Q: How does a small protein grip a surface where aromatic and other greasy side chains lie among acidic and polar ones? Covering the former can mean stripping water from the latter. The target here is the Activator of Hsp90 ATPase homologue 1/2-like C-terminal domain-containing protein from Micrococcaceae, and the design is a 73-residue minibinder.

The target sequence is: MDVIFSHAAPSEDDDRGGEGLPAHIHSVLVPVHADQAFEGFTDYLHLWWPLGVYSHFGSGSHISFSQGQMIEESEDGDQHLWGEIIDFEMSQRIVINFSLGMESAPSTRLEFTFAEAGTGTEVGLRHEGWARGSAGKAQYERYERWGEVIEYYARFMGAQL

The starting binder is: MSLEEYEKEAKELLKEILPDVKYKVEPLQMGNFLPFKFFIDEDTRVDVIFLGDKMYIVIYRDGKQYFLVKKRR

In silico complex, binder last:
């Protein structure tokens, strides 16, 4: 079966689905050094994560990294696995095999980077690895709100946006 | 409230939770919140975090997190 290549608008690349779609890419500048930016991101995730944007349980739940996993826990102790850390470099990078707990969807690659930028840190987000076909297009569209998420993080860390 | 007053409050809370435990404390202002980290041993840390009118207590043990919330005032 031939792979169909298209030069049309992004919506016309859907016969290759998400494989041909670009990564979601965002960055913010936070006014702390990389070790603090990384710690605020990882150790204090539960304080800044916007549950109204991405959440399985909604209000009252906690998102955290626990034993190499990204997990949402409800007030009643129910757990919903969002992803697993697959690569890690302290104060520089974390890579997550990420599904947001959507068991029917294949996992994607979510990467956060932390790079010193003067007296602050540039915190970058790259989300990619969409499935083929309509499933990958759905993944791409589902994760269009990362800009909102990273802005909550940035404000929590003291950035003025 | 001064950093010293926050640290005293955090130590009092830790003593209530874990009496007679040796620790090293590292206060560090981070963005819009103030965590006090109590390093208990290689596998155990307790954070007391002041954010707004609340204290968040997080126990990190063996890669796992346990959450408590208390109202400060």
């Amino acid at each position: 079966m031939d792979v169909i290549f298209s030069h049309a608008a992004p919506s016309e690349d859907d016969d290759r689905g998400g494989e041909g779609l670009p990564a979601h890419i965002h960055s913010v500048l936070v006014p702390v050094h990389a070790d603090q930016a990384f710690e605020g991101f990882t150790d204090y995730l539960h304080l800044w994560w916007p549950l109204g944007v991405y959440s399985h349980f909604g209000s009252g739940s906690h998102i955290s990294f626990s034993q190499g996993q990204m997990i949402e826990e409800s007030e009643d102790g129910d757990q919903h696995l969002w992803g697993e850390i697959i690569d890690f470099e302290m104060s520089q990078r974390i890579v997550i095999n990420f599904s947001l707990g959507m068991e029917s969807a294949p996992s994607t690659r979510l990467e956060f980077t932390f790079a010193e930028a003067g007296t602050g840190t540039e915190v970058g987000l790259r989300h990619e690895g969409w499935a083929r076909g309509s499933a990958g297009k759905a993944q791409y569209e589902r994760y269009e709100r990362w800009g909102e998420v990273i802005e909550y993080y940035a404000r929590f860390m003291g950035a003025q946006l | 409230m001064s950093l010293e007053e926050y640290e005293k409050e955090a130590k009092e809370l830790l003593k209530e939770i874990l009496p007679d435990v040796k620790y090293k404390v590292e206060p560090l202002q981070m963005g819009n919140f103030l965590p006090f980290k109590f390093f208990i041993d290689e596998d155990t840390r307790v954070d007391v975090i002041f954010l707004g009118d609340k204290m968040y207590i997080v126990i990190y043990r063996d890669g796992k997190q346990y959450f408590l919330v208390k109202k400060r005032r």

A: Mutations offer a way to explore that, with each candidate built on the best design so far and compared against it. All the structures and binding effects here come from computation rather than measurement.

Q: The first candidate is Gln65Lys, in the binder's fifth strand. The starting design has no reliably modelled position on the target, so Gln65 has no contacts to describe. What does the mutation do to affinity?

A: It raises the predicted affinity, and Gln65Lys is carried forward. The binder now takes a defined position, with Lys65 hydrogen bonding to the backbone of target Phe65. Lysine's long reach probably lets its amine find a carbonyl on that target strand.

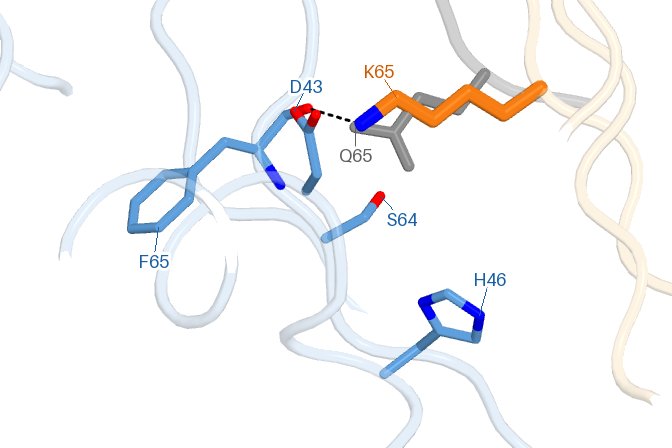
Gln65Lys is shown with the old side chain in gray, the new one in orange, and target Asp43, His46, Ser64 and Phe65 in blue. Throughout, dashed lines are the polar contacts of just the one model drawn; the description keeps to bonds found in a majority of the models.

Q: On the same binder strand, Phe67 rests against target His46 and His62. How does Phe67Leu affect recognition of the target?

A: Predicted recognition suffers badly, and the binder can no longer be placed with confidence. Leucine is hydrophobic too, but it presumably lacks the broad, flat face that suits the histidine rings.

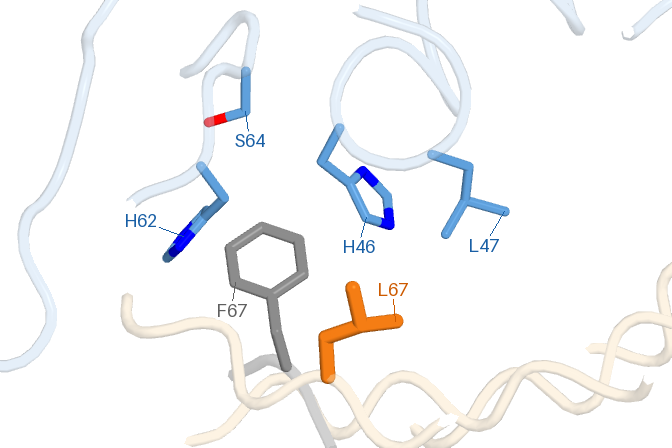
Phe67Leu is shown with target His46, Leu47, His62 and Ser64.

Q: Lys37, in the binder's second strand, lies against target Glu39 and forms salt bridges with it and Asp43. Which direction does binding move with Lys37Asn?

A: Downward, in the prediction. Asn37 only grazes target Glu39 and Tyr44. Binder Phe33 also loses contact with target Met157, and binder Asp47 loses its hydrogen bond to Tyr44. A short, neutral amide seems a poor substitute for a positive charge beside these acids.

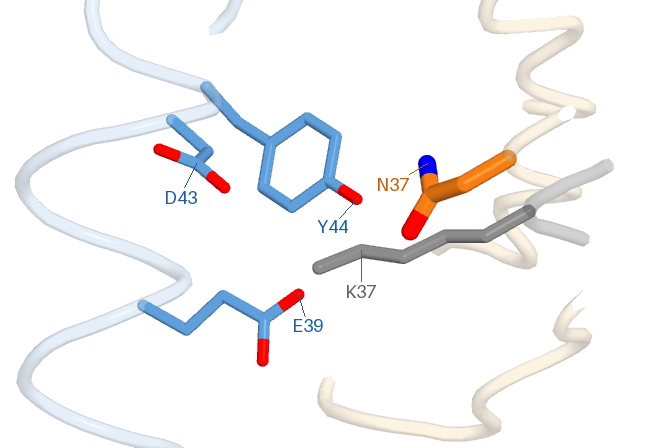
Lys37Asn is shown with target Glu39, Asp43 and Tyr44.

Q: Pro35, also in the second strand, sits against target Tyr44. Is binding preserved, improved or reduced following Pro35Tyr?

A: It is predicted to be sharply reduced, with no dependable bound arrangement. Tyrosine may be too large for the space, and it also removes proline's restraint on the backbone.

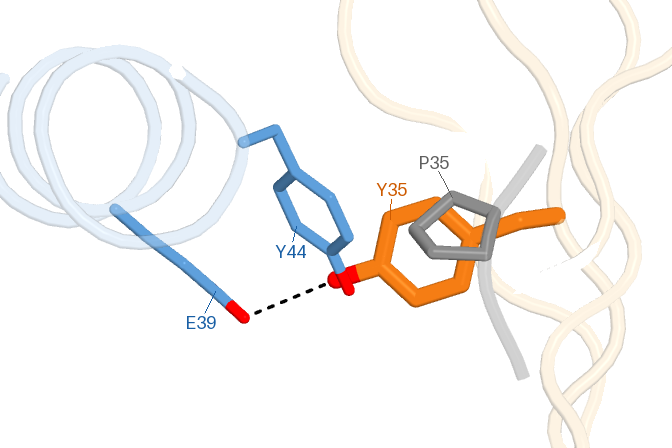
Pro35Tyr is shown with target Glu39 and Tyr44.

Q: Phe33, in a binder loop, nestles among target Tyr44, Phe156 and Met157. What does Phe33Arg do to affinity?

A: It reduces the computed affinity. Arg33 keeps only Phe156, binder Asn32 loses its hydrogen bonds to the target backbone, and binder Met30 shifts from target Glu39 to Tyr44. Arginine likely fills this hydrophobic patch poorly, disturbing the surrounding loop.

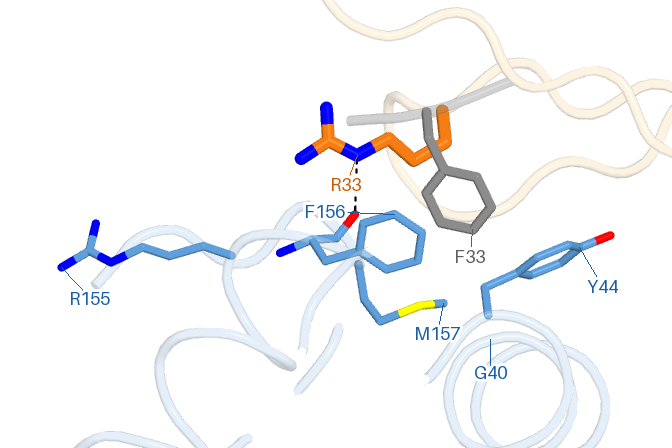
Phe33Arg is shown with target Tyr44, Arg155, Phe156 and Met157.

Q: And how does Phe33Leu, replacing that ring with a branched hydrocarbon, affect recognition?

A: Modelled recognition suffers. Leu33 touches target Phe156 but gives up Tyr44 and Met157. Binder Met30 picks up Tyr44, while binder Lys37 stops lying against target Glu39. Being hydrophobic is apparently not enough without the size to span the patch.

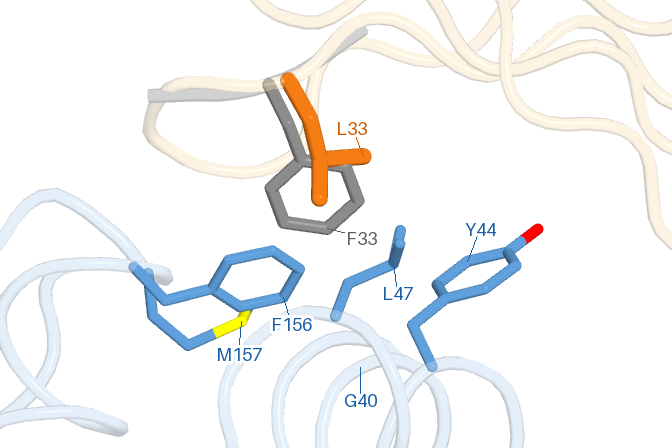
Phe33Leu is shown with target Tyr44, Phe156 and Met157.

Q: Back at binder Lys37, the partner of target Glu39 and Asp43, which way does binding move with Lys37Met?

A: Steeply downward in the prediction, leaving the binder's placement uncertain. Methionine has much of lysine's length but no charge. Together with the asparagine result, this suggests that the positive charge is what matters.

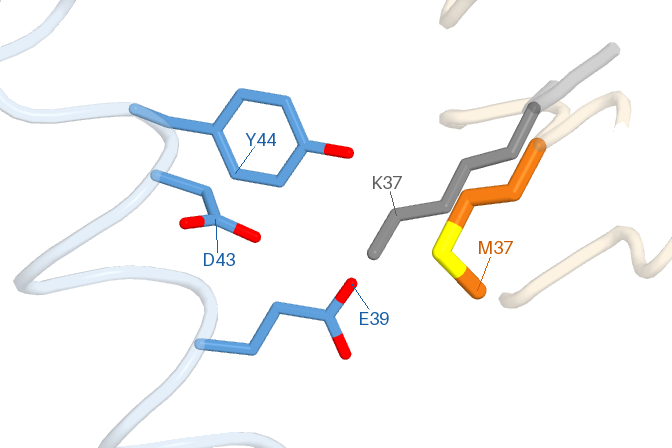
Lys37Met is shown with target Glu39, Asp43 and Tyr44.

Q: Phe67Ser puts a small polar group where the binder's ring meets target His46 and His62. Is binding preserved, improved or reduced?

A: Predicted binding is reduced, and no convincing complex emerges. Serine probably offers too little surface to cover the histidines, though the contacts do not explain why it costs less than leucine.

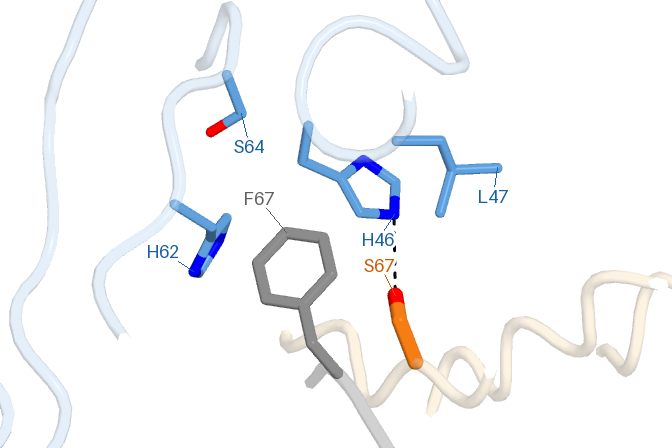
Phe67Ser is shown with target His46, Leu47, His62 and Ser64.

Q: Phe33Met gives the binder a flexible chain in place of the ring touching target Tyr44, Phe156 and Met157. What does that do to affinity?

A: It lowers the expected affinity. Met33 reaches Tyr44 and Phe156 but misses Met157, and binder Met30 again gains contact with Tyr44. Arginine, leucine and methionine all lose Met157, which suggests that phenylalanine's shape fits the whole patch better.

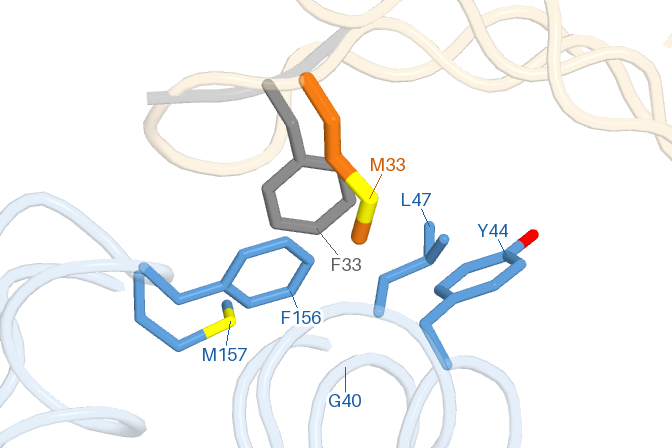
Phe33Met is shown with target Tyr44, Phe156 and Met157.

Q: What happens to recognition with Phe67Ile, at the binder position facing target His46 and His62?

A: It suffers greatly in the model, and the binder has no settled place on the target. Isoleucine generally suits strands, so the likelier trouble is the missing aromatic ring.

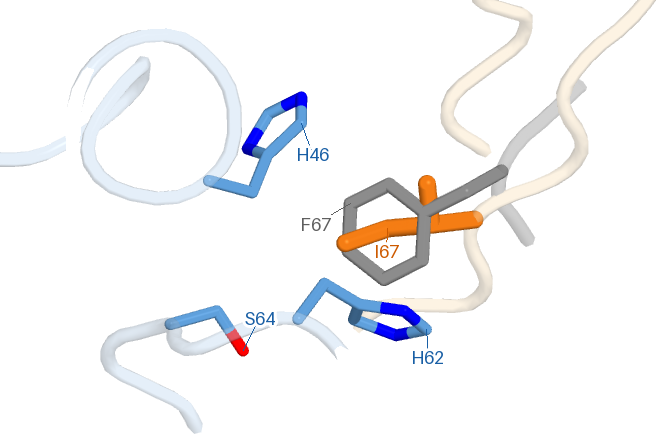
Phe67Ile is shown with target His46, His62 and Ser64.

Q: Asp47, in the binder's third strand, touches target Tyr44 and hydrogen bonds to it, but lies near the like charge of target Asp43. Which direction does binding move with Asp47Ile?

A: Far downward, as computed, with no trustworthy bound structure. Isoleucine removes the charge but cannot accept the hydrogen bond. That loss, or the added bulk, may outweigh any relief from repulsion.

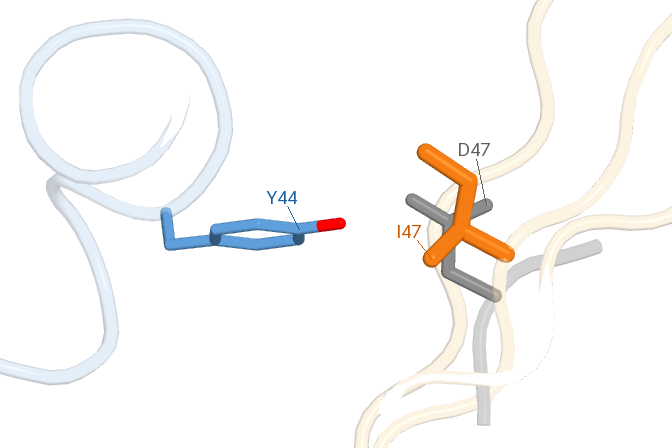
Asp47Ile is shown with target Tyr44.

Q: Returning to the binder's proline against target Tyr44, is binding preserved, improved or reduced following Pro35Trp?

A: Greatly reduced, according to the prediction, which cannot place the binder reliably. As with tyrosine, a large ring seems unable to reproduce proline's compact fit or backbone shape.

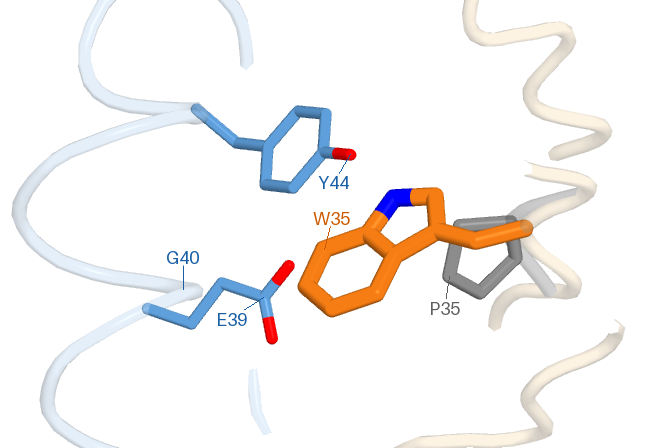
Pro35Trp is shown with target Glu39, Gly40 and Tyr44.

Q: Binder loop residue Asn32 hydrogen bonds to the backbone of target Arg155, and its own backbone pairs with that of target Phe156. What does Asn32His do to affinity?

A: It cuts the predicted affinity severely, and the complex becomes ill defined. Histidine can form hydrogen bonds too, but its bulkier ring probably cannot match asparagine's geometry so close to the target backbone.

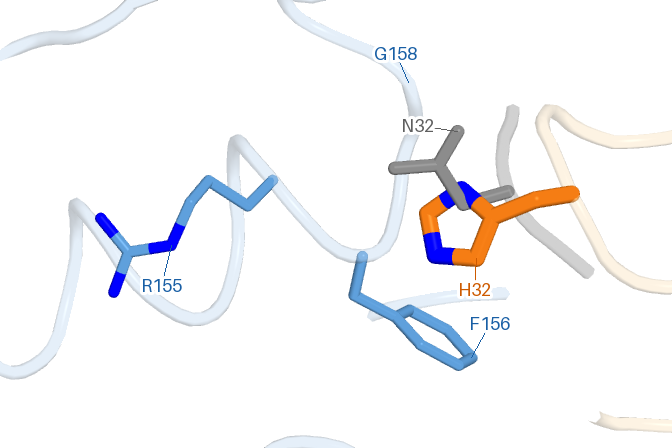
Asn32His is shown with target Arg155, Phe156 and Gly158.

Q: Next door, binder Gly31 just brushes target Phe156, Met157 and Gly158. How does Gly31Gln affect recognition?

A: Computed recognition suffers. Gln31 makes only glancing contact with target Pro31 and Gly158. Binder Asn32 loses its backbone bond to target Phe156, and binder Asp47 loses both its hydrogen bond and its packing with target Tyr44. Glycine may permit a turn or close approach that positions these other residues.

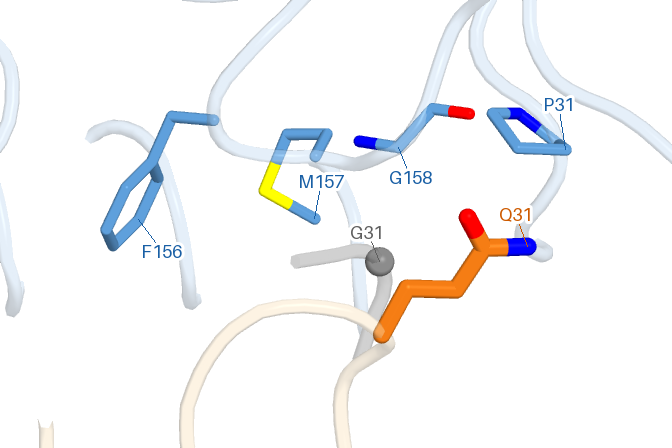
Gly31Gln is shown with target Pro31, Phe156, Met157 and Gly158.

Q: Which way does binding move with Phe67Met, which offers target His46 and His62 a flexible chain instead of the binder's ring?

A: Sharply downward in the model, with no clear docking arrangement. Leucine, serine, isoleucine and methionine all fall short, strengthening the inference that these histidines favor an aromatic partner. The best design so far still carries only Gln65Lys.

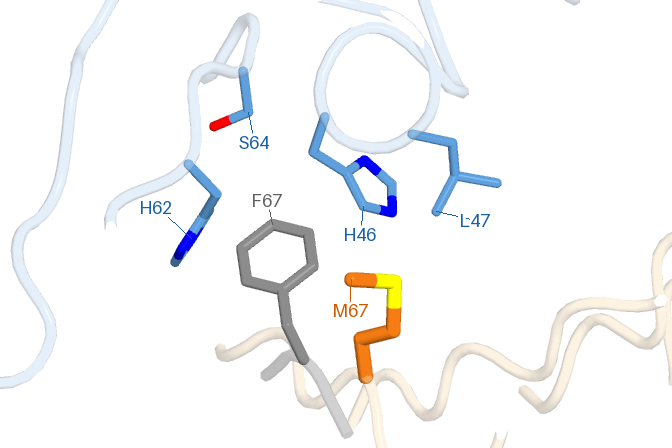
Phe67Met is shown with target His46, Leu47, His62 and Ser64.

Q: Arg45, in the binder's third strand, forms a salt bridge with target Asp43. Is binding preserved, improved or reduced following Arg45Tyr?

A: Predicted binding is greatly improved, and Gln65Lys + Arg45Tyr becomes the best design so far. Tyr45 itself has no consistent contact with the target. Elsewhere, the backbones of binder Gln29 and Gly63 gain hydrogen bonds to target Gln36 and Ser66, respectively, and binder Met30 settles against target Tyr44. Binder Asp47 is no longer close to the like charge of Asp43, while binder Lys37 stops resting on target Glu39.

The binder may be seating itself more favorably, though the contacts do not show how tyrosine brings that about.

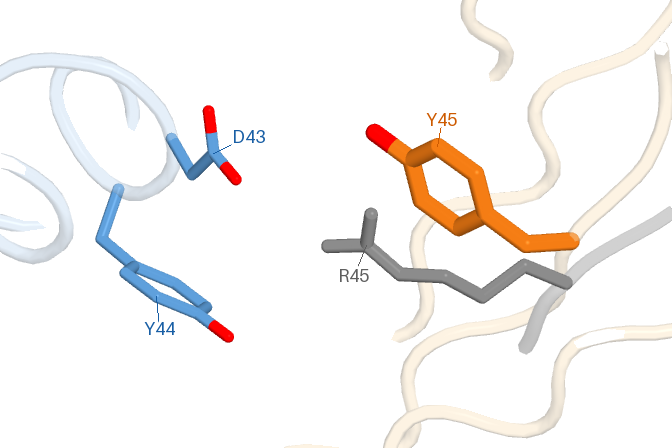
Arg45Tyr is shown with target Asp43 and Tyr44.

Q: On that new background, Pro35Val swaps the binder's proline against target Tyr44 for a residue of similar size. What does it do to affinity?

A: It reduces the modelled affinity drastically, and the binder's position becomes uncertain. Bulk alone cannot readily explain valine as well as tyrosine and tryptophan, so proline's particular ring shape or backbone restraint is the likelier requirement.

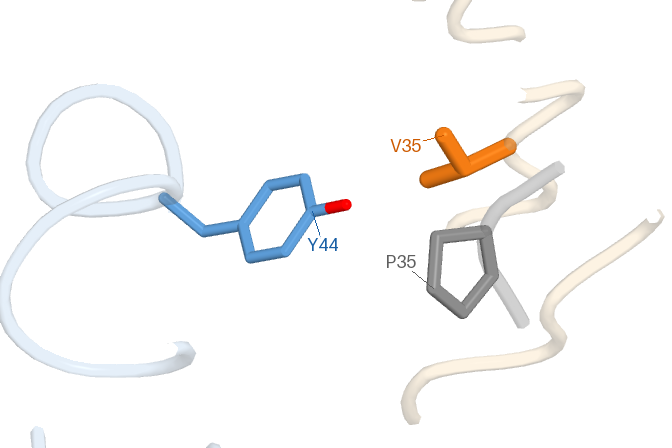
Pro35Val is shown with target Tyr44.

Q: Binder loop residue Gln29 hydrogen bonds through its backbone to target Gln36. What is the effect of Gln29Lys on recognition?

A: Predicted recognition looks essentially the same, so the mutation is not kept. Lys29 makes the same bond, presumably because a backbone contact depends little on this side chain.

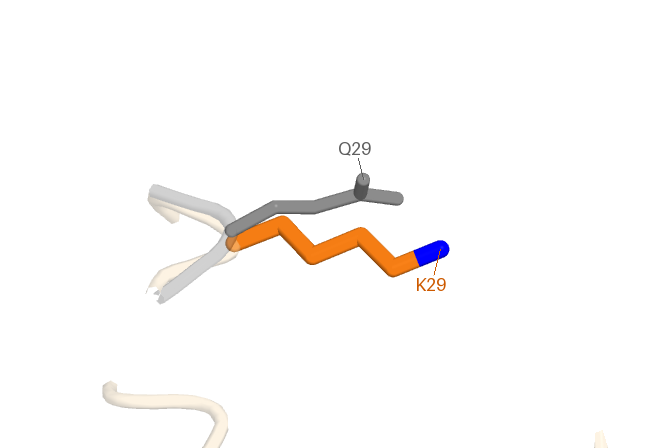
Gln29Lys is shown with no target residue near enough to be drawn.

Q: In the same binder loop, Leu28 leans on target Gln36. Which direction does binding move with Leu28Glu?

A: Upward, in the prediction, and the mutation is kept. Glu28 replaces the packing contact with a hydrogen bond to Gln36. A carboxylate can accept a bond from glutamine's amide, which probably makes it a better partner than a hydrocarbon.

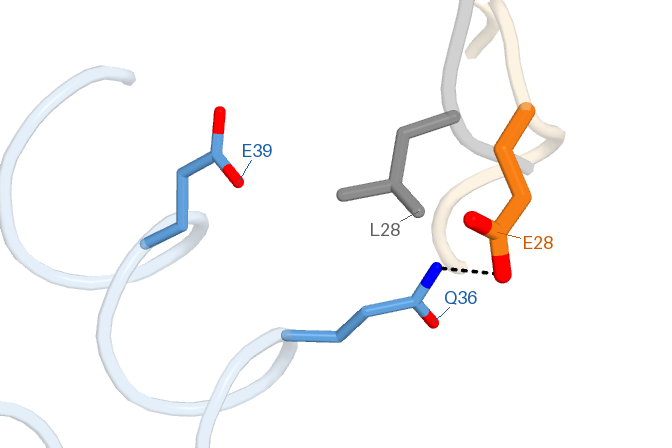
Leu28Glu is shown with target Gln36 and Glu39.

Q: Which design comes out best overall?

A: The one carrying Leu28Glu + Arg45Tyr + Gln65Lys. It is predicted to bind far better than the starting design, and its interface is modelled with confidence.

Its sequence is: MSLEEYEKEAKELLKEILPDVKYKVEPEQMGNFLPFKFFIDEDTYVDVIFLGDKMYIVIYRDGKKYFLVKKRR

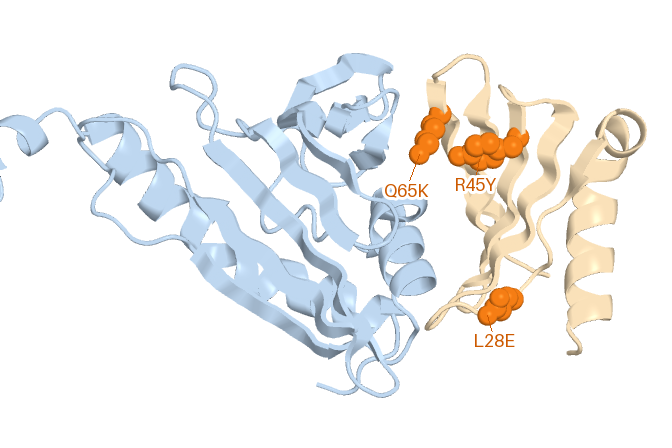
The whole final complex is shown with the target in pale blue, the binder in pale orange, and the side chains changed by Leu28Glu + Arg45Tyr + Gln65Lys as orange spheres.

Q: So what does this target want from a binder?

A: The predictions favor a closely fitted center around target Tyr44, contacted by binder Met30, Phe33, Pro35, Asp47 and Ile49. Within it, they prefer phenylalanine at 33, reaching across to target Phe156 and Met157, proline at 35, and a hydrogen-bonding aspartate at 47. Binder Ile49 and Tyr56 cover target Leu47, though no mutation tests them. Binder position 67 favors an aromatic ring against target His46 and His62.

Around that center, the predictions favor well-placed polar groups. Binder Lys37 supplies a positive charge for target Asp43, Lys65 reaches the backbone of target Phe65, and Glu28 bonds to target Gln36. Glycine at 31 and asparagine at 32 appear to fit the binder's loop against the target backbone, while position 29 accepts either glutamine or lysine. Tyrosine is preferred over arginine at 45, so a salt bridge is not always worth keeping.

The changes to avoid, on these predictions, are trading the binder's rings at 33 and 67 for nonaromatic side chains, replacing Pro35, neutralizing Lys37, making Asp47 hydrophobic, and enlarging Gly31 or Asn32.